# Shaping a minibinder against the PacS HMA domain

A long, positively charged arginine stands out on a surface otherwise made mostly of alanines, leucines and other nonpolar residues. That surface belongs to our target, the HMA domain of the probable copper-transporting ATPase PacS from *Synechococcus elongatus*. Nothing here has been tested at the bench: every structure and every effect on binding is a model's prediction.

Target sequence: NQQTLTLRGMGCAACAGRIEALIQALPGVQECSVNFGAEQAQVCYDPALTQVAAIQAAIEAAGYHAF

Starting binder, 94 residues: GPEASLEEYRRAEARFRRLDRLFRRGGRPGEDSLRDLAEIERFLARAGFPPEVRRAARVLAELAASGERALAEVFFRAVYPEFRRQLREVRARQ

This is the structural model for those sequences.
């Protein structure tokens, strides 16, 4: 599955890299690209292993908002 | 198949359950929790869990050690179900 999430709360481009690395480390996430300028994350994942809610929870736990 | 015995699975389960209780009550991982996480990582490798599950367990341990409790809990909730799925499979074969 592919999902685009709107992100809020990123203060700099370095934050985008950290979020990208965290999401990529979640089981079932195949690819993750965070675009700081667009305030979006594009995530490709295996729905048998994970779901969007888990990806959103990681972003929220990192201190940002995902919707 | 994996080299881990049912006894090893049960010992790992006890560690997972202690961590589950810790996270449910909003606790911070301490020295005992970090030890449980290290042993879990070793168990997952011995039992032959997929590399992505093992990587998530390593990230979980690093986040716990650095005090990032909320992120550690997210990764714990990603790893624990995979362990429970495999434990169920092992028990079904007994």
């Amino acid at each position: 599955n592919q999902q685009t999430l709107t992100l809020r709360g990123m203060g700099c481009a370095a934050c985008a890299g950290r979020i990208e690395a965290l999401i990529q480390a979640l089981p079932g996430v195949q690819e993750c690209s965070v675009n700081f300028g667009a305030e979006q994350a594009q995530v490709c994942y295996d729905p048998a292993l994970t779901q969007v809610a888990a990806i959103q929870a990681a972003i929220e736990a990192a201190g940002y908002h995902a919707f | 198949g994996p080299e881990a015995s049912l006894e090893e699975y049960r010992r790992a389960e006890a560690r997972f359950r202690r961590l589950d209780r810790l996270f449910r009550r909003g606790g911070r991982p301490g020295e005992d929790s970090l030890r449980d996480l290290a042993e879990i990582e070793r168990f997952l490798a011995r039992a032959g869990f997929p590399p992505e599950v093992r990587r998530a367990a390593r990230v979980l341990a690093e986040l716990a050690a650095s005090g990032e409790r909320a992120l550690a809990e997210v990764f714990f909730r990603a790893v624990y179900p995979e362990f429970r799925r495999q434990l169920r499979e092992v028990r079904a074969r007994q």

The binder starts with Leu71, Val74 and Phe75, on its fourth helix, against the target's nonpolar face. Its third helix touches the target's Pro27, and its loop residue Glu68 forms a salt bridge with the target's Arg18. Each step modifies the current lead, the best design so far.

## Step 1: Position 75

With lysine in place of Phe75, predicted affinity comes out far behind the starting design. The phenyl ring rests on the target's Leu22, Ala25 and Leu26, whereas the variant has no reliable pose. Burying a charge among these nonpolar residues is probably too costly, and phenylalanine stays.

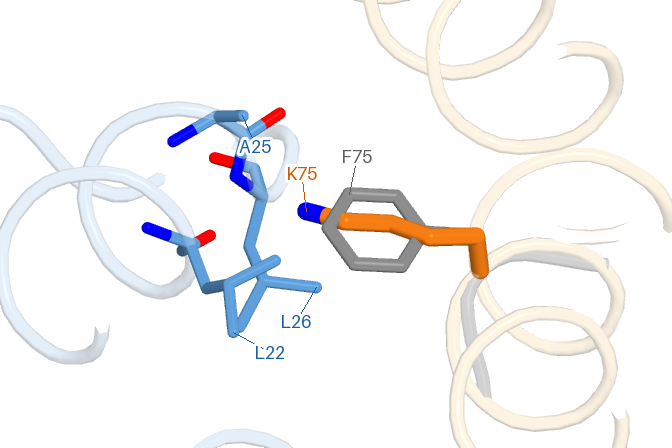
Lysine in place of Phe75, laid onto the earlier pose, with the old side chain gray, the new one orange and the target's Leu22, Ala25 and Leu26 blue. Throughout, dashed lines are the polar contacts of just the one model drawn; the text follows the consensus of the predictions, so the two can differ.

## Step 2: Positions 9 and 74

Given leucine in place of Tyr9 and alanine in place of Val74, the binder is expected to bind much less strongly. Tyr9, on the first helix, has no lasting target contact, while Val74 touches the target's Ala57 and Ala58. No convincing pose remains. Reduced packing at 74 is a plausible cause, but the substitutions cannot be separated, and both are dropped.

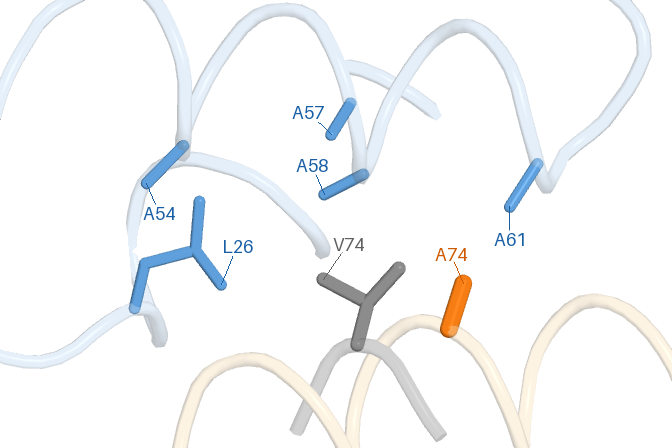
Alanine in place of Val74, near the target's Leu26, Ala54, Ala57, Ala58 and Ala61.

## Step 3: Position 52

Against the current lead, the variant with asparagine in place of Glu52 loses heavily on predicted affinity. The third-helix glutamate lies against the target's Pro27 and hydrogen-bonds to the backbone of its Gly28. The shorter asparagine may not reach, and the model cannot place the variant with confidence. Glutamate stays.

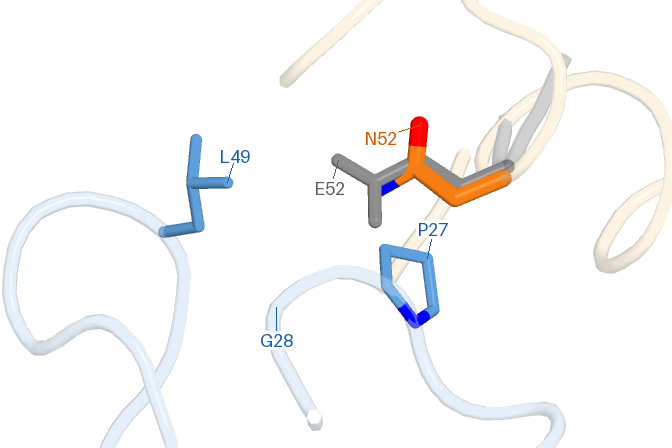
Asparagine in place of Glu52, beside the target's Pro27, Gly28 and Leu49.

## Step 4: Positions 58 and 63

With glutamate in place of Arg58 and threonine in place of Leu63, computed affinity comes out far behind. Neither third-helix residue touches the target consistently, so the contacts do not explain why the pose becomes uncertain. The lead is unchanged.

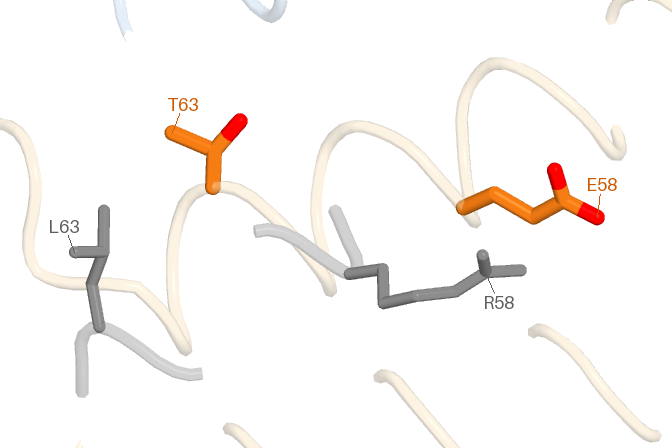
Glutamate in place of Arg58 and threonine in place of Leu63, laid onto the earlier pose, with no target residue close enough to draw.

## Step 5: Position 63

If the binder takes only threonine in place of Leu63, it is predicted to bind much less strongly. Again no dependable pose emerges, so this substitution could account for step 4 by itself. Threonine suits helices less well than leucine and may disturb the binder in this arrangement, though the contacts offer no evidence. Leucine stays.

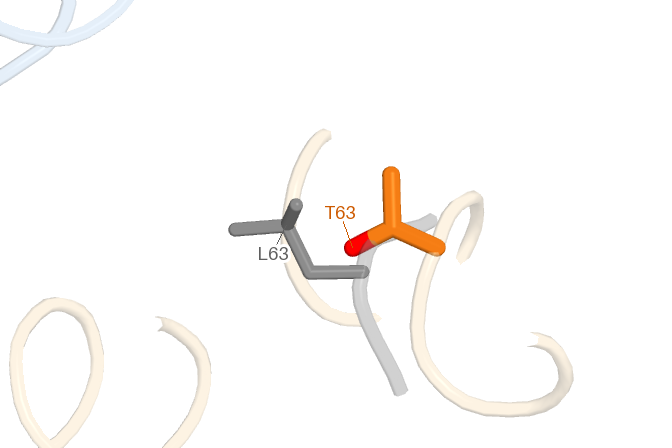
Threonine in place of Leu63, laid onto the earlier pose, with no target residue in drawing range.

## Step 6: Positions 66 and 75

The variant with aspartate in place of Ser66 and leucine in place of Phe75 wins on predicted affinity and becomes the current lead. Ser66, on the third helix, has no regular partner, whereas aspartate forms a salt bridge with the target's Arg18. Leu75 keeps the target's Leu22 and Ala25 but gives up Leu26.

The pose also shifts. The binder's Glu52 and Ala56 leave the target's Pro27 region, its Val59 settles on the target's Ala21 and Ala25, and its Leu63 meets the target's Arg18. The added charge pair and the smaller nonpolar side chain may both contribute.

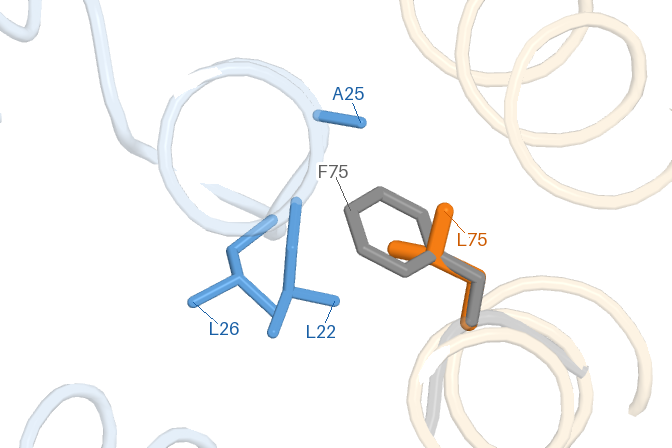
Leucine in place of Phe75 near the target's Leu22, Ala25 and Leu26, with the old binder laid onto the new pose.

## Step 7: Position 71

With methionine in place of Leu71, modelled affinity comes out ahead, and this variant takes over as lead. Leucine touches the target's Arg18, Leu22 and Ala62. Methionine keeps Arg18 and Leu22 and trades Ala62 for Ile19 and Tyr64. Its longer, flexible, nonpolar chain apparently reaches surface that branched leucine cannot.

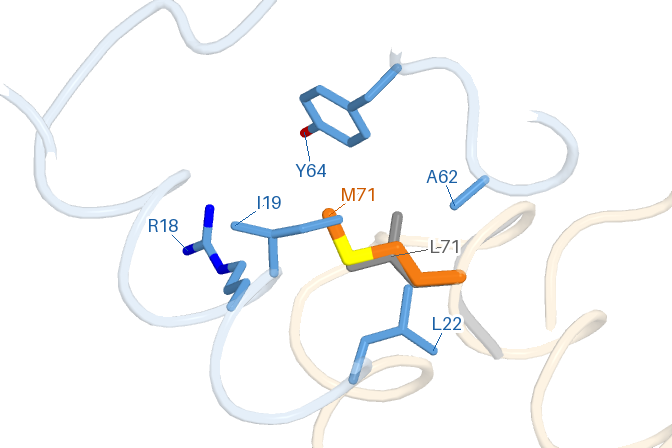
Methionine in place of Leu71, among the target's Arg18, Ile19, Leu22, Ala62 and Tyr64.

## Step 8: Positions 63 and 82

Given threonine in place of Leu63 and asparagine in place of Glu82, the binder is expected to bind about as strongly as the current lead. Thr63 hydrogen-bonds to the target's Arg18, where leucine lay against it. Position 82, on the fourth helix, stays clear of the target.

In a shifted pose, the binder's Arg55 gains a salt bridge with the target's Glu20 and a hydrogen bond to its Gly17 backbone. Meanwhile the binder's Glu68 and Val59 lose the target's Arg18 and Ala25, respectively. These exchanges seem to cancel, and the lead stands. The contrast with step 5 suggests that threonine's effect depends on its surroundings.

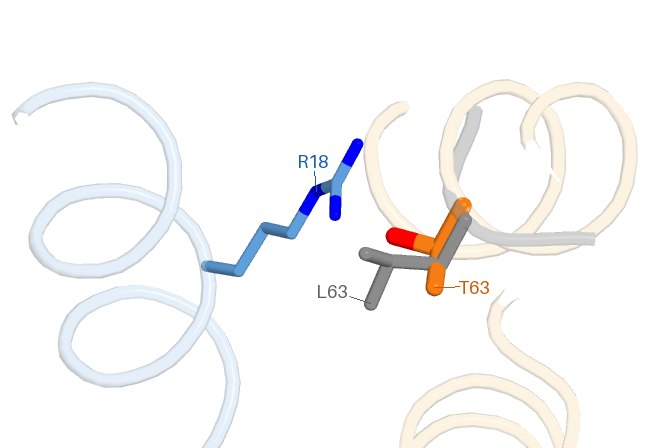
Threonine in place of Leu63 beside the target's Arg18, with the old binder laid onto the new pose.

## Step 9: Positions 74 and 82

Against the current lead, the variant with alanine in place of Val74 and asparagine in place of Glu82 loses on predicted affinity. Valine now spans the target's Leu22, Ala58, Ala61 and Ala62, but alanine reaches only Ala61 and Ala62. The binder's Met71 also slips off the target's Ile19, while Asn82 merely grazes the target's Pro27. Thinner packing is the likelier cause, though unproven, and neither substitution is kept.

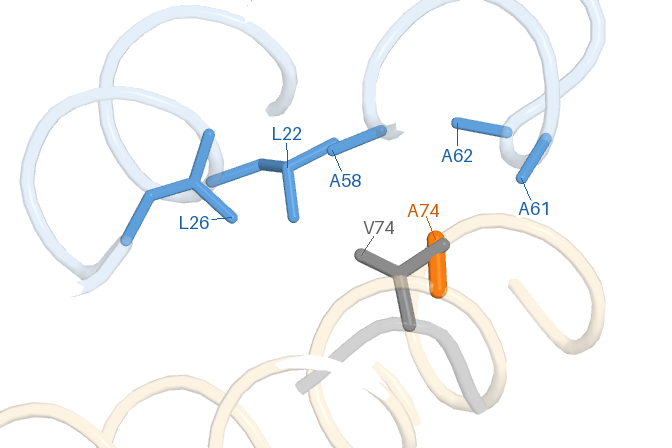
Alanine in place of Val74, facing the target's Leu22, Leu26, Ala58, Ala61 and Ala62.

## Step 10: Positions 59 and 63

With isoleucine in place of Val59 and threonine in place of Leu63, computed affinity comes out far behind. Position 59 keeps the target's Ala21 but swaps Ala25 for Arg18, to which Thr63 again hydrogen-bonds. As the pose shifts, the binder's Arg55 pairs with the target's Glu20, but its Glu68 loses the salt bridge and its Ala70 leaves the target's Ala62. Step 8 absorbs similar changes, which casts suspicion on the bulkier isoleucine without isolating it. The lead holds.

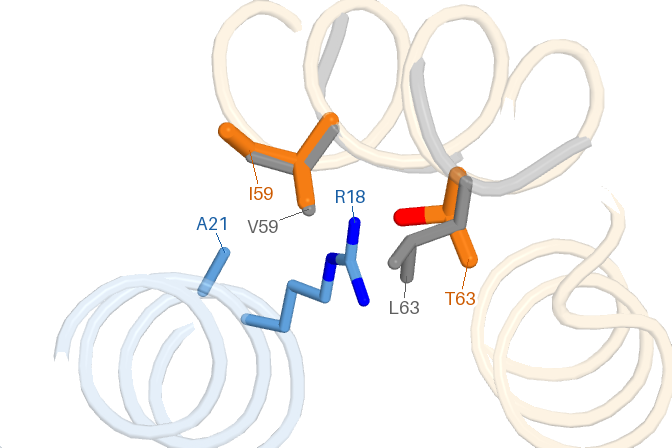
Isoleucine in place of Val59 and threonine in place of Leu63 near the target's Arg18 and Ala21, with the old binder laid onto the new pose.

## Step 11: Positions 66 and 75

If the binder takes glutamate in place of Asp66 and glutamine in place of Leu75, it is predicted to bind much less strongly. No trustworthy pose is found. Glutamate preserves the charge facing the target's Arg18 but lengthens the reach, while glutamine brings a polar amide to the target's Leu22 and Ala25. The latter echoes step 1, although either could be responsible. Both are discarded.

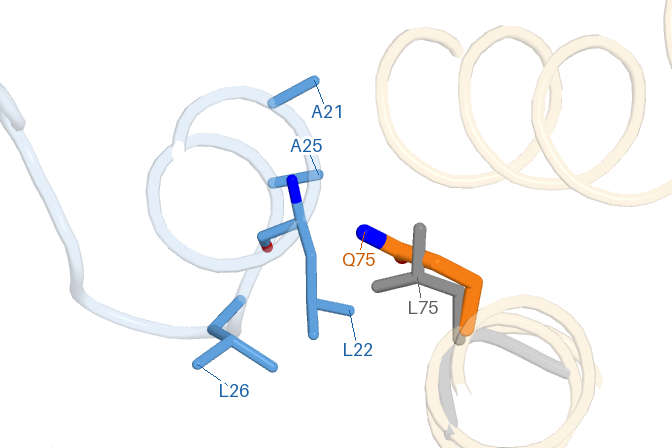
Glutamine in place of Leu75, laid onto the earlier pose near the target's Ala21, Leu22, Ala25 and Leu26.

## Step 12: Position 74

The variant with asparagine in place of Val74 loses badly on predicted affinity. Valine's packing among the target's Leu22, Ala58, Ala61 and Ala62 gives way to an uncertain pose. Asparagine is similar in size, so polarity is the likely problem: its amide would shed water with no side chains nearby to hydrogen-bond to. Valine stays.

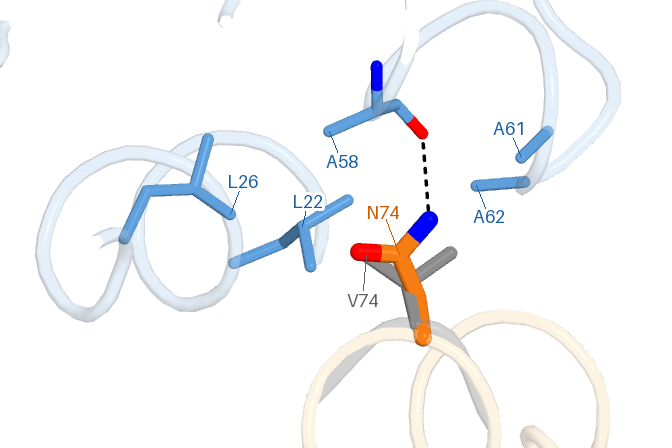
Asparagine in place of Val74, by the target's Leu22, Leu26, Ala58, Ala61 and Ala62.

## Step 13: Positions 56 and 63

With leucine in place of Ala56 and phenylalanine in place of Leu63, modelled affinity comes out far behind. Ala56 only brushes the target's Ala25, whereas leucine leans on Ala25 and Pro27. Phe63 keeps the target's Arg18 and adds Ala21 and Leu22, while the binder's Val59 loses the target's Ala21. The contacts hardly explain so large a drop, though the extra bulk may crowd the third helix. Neither substitution is kept.

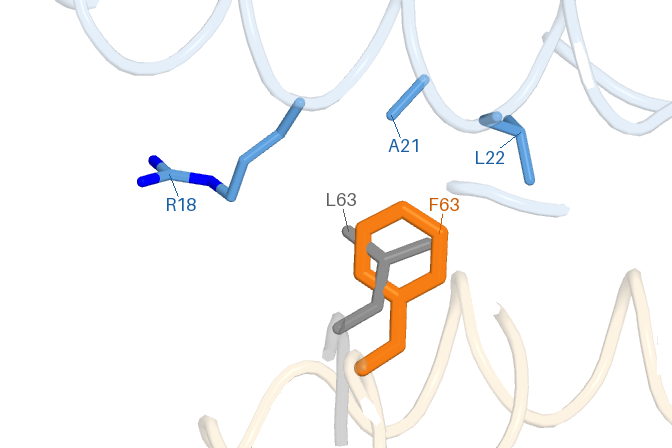
Phenylalanine in place of Leu63, beside the target's Arg18, Ala21 and Leu22.

## Step 14: Positions 55 and 68

Given methionine in place of Arg55 and histidine in place of Glu68, the binder is expected to bind less strongly. Met55, on the third helix, touches the target's Gln24 and Ala25, where arginine had no stable contact. His68 still lies against the target's Arg18 but offers a hydrogen bond instead of a salt bridge. The lost charge pairing may outweigh the new packing, and the lead is retained.

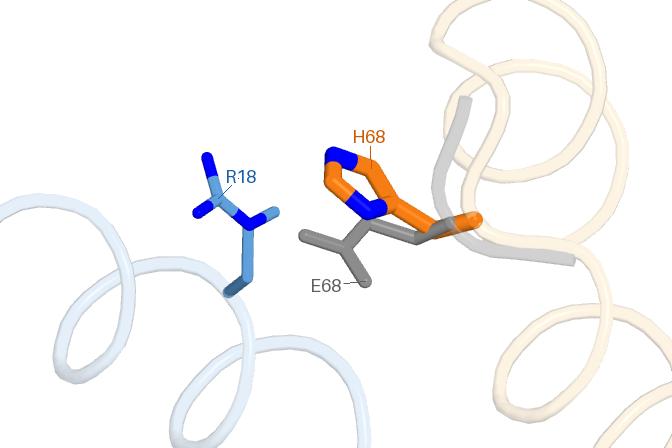
Histidine in place of Glu68, next to the target's Arg18.

## Step 15: Positions 66 and 75

Against the current lead, the variant with tyrosine in place of Asp66 and tryptophan in place of Leu75 loses by a wide margin on predicted affinity. The model settles on no clear pose. Tyrosine cannot form a salt bridge with the target's Arg18, and tryptophan may be too large to sit on the target's Leu22 and Ala25. Either could be the cause, and both are dropped.

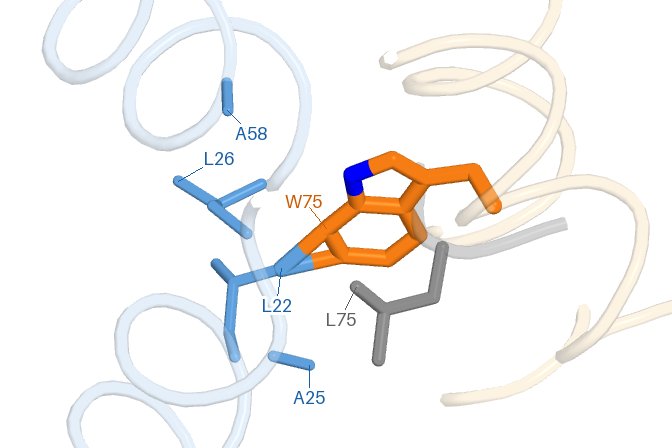
Tryptophan in place of Leu75, near the target's Leu22, Ala25, Leu26 and Ala58.

## Step 16: Positions 66 and 71

With asparagine in place of Asp66 and glutamine in place of Met71, computed affinity comes out far behind. Neutral Asn66 lets go of the target's Arg18. Gln71 keeps the target's Leu22 but exchanges Arg18, Ile19 and Tyr64 for Ala61 and Ala62. The binder's Leu63 and Glu68 also stop packing against the target's arginine, and its Glu52 and Ala56 return to the target's Pro27, much as at the start. Removing charge and nonpolar reach together seems to undo the earlier gains, so the lead stands.

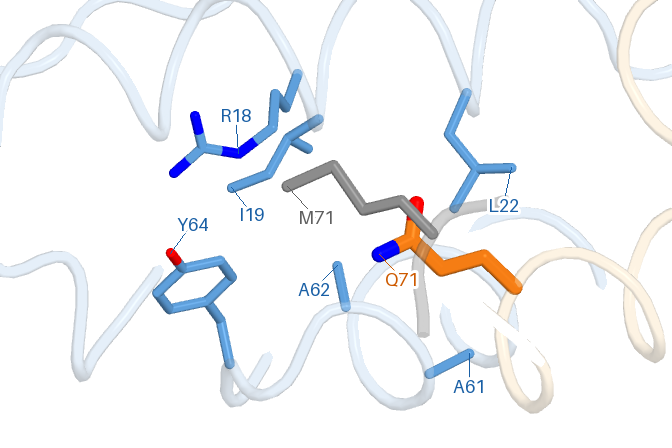
Glutamine in place of Met71, among the target's Arg18, Ile19, Leu22, Ala61, Ala62 and Tyr64.

## Step 17: Position 84

If the binder takes glutamate in place of Arg84, it is predicted to bind about as strongly. This fourth-helix position has no persistent target contact with either side chain, which probably explains why reversing its charge matters so little. Arginine stays.

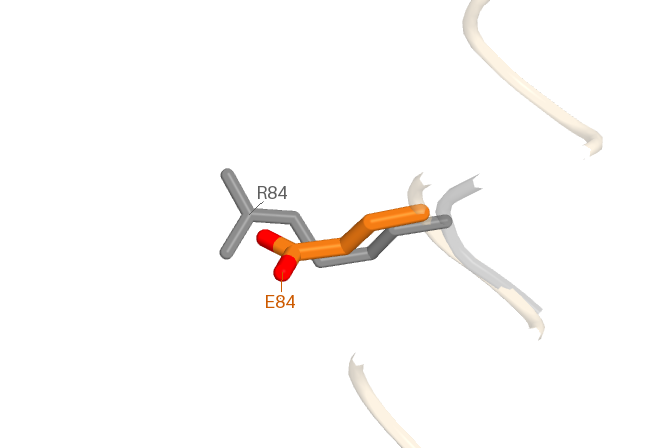
Glutamate in place of Arg84, with no target residue near enough to draw.

## What this target wants from a binder

The best design is the lead from step 7, carrying Asp66, Met71 and Leu75. Its modelled interface is confident, and its predicted affinity is far better than the starting design's.

Final binder sequence: GPEASLEEYRRAEARFRRLDRLFRRGGRPGEDSLRDLAEIERFLARAGFPPEVRRAARVLAELAADGERAMAEVLFRAVYPEFRRQLREVRARQ

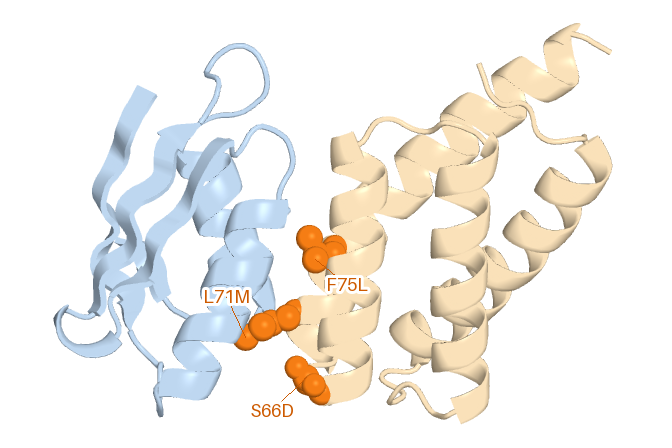
The final complex, with the target pale blue, the binder pale orange and the side chains that differ from the start as orange spheres.

The predictions favor surrounding the target's Arg18 with acidic side chains at binder positions 66 and 68, with Leu63 lying against it. They also favor medium-sized nonpolar residues around the target's Leu22: Met71 reaching to the target's Ile19 and Tyr64, Val74 covering its Ala58, Ala61 and Ala62, and Leu75 meeting its Ala25. At the edges, the binder's Val59 rests on the target's Ala21 and Ala25, Ala70 on its Ala62, and Ala78 on its Pro27.

The clearest things to avoid, on these predictions, are a polar side chain at binder position 74 and a positive charge at 75. Paired substitutions argue more tentatively against shrinking 74, making 71 or 75 polar, removing the acids at 66 or 68, putting tryptophan at 75, and adding bulk at 56, 59 or 63. The predictions favor a close, chemically matched fit over simply touching more of the target.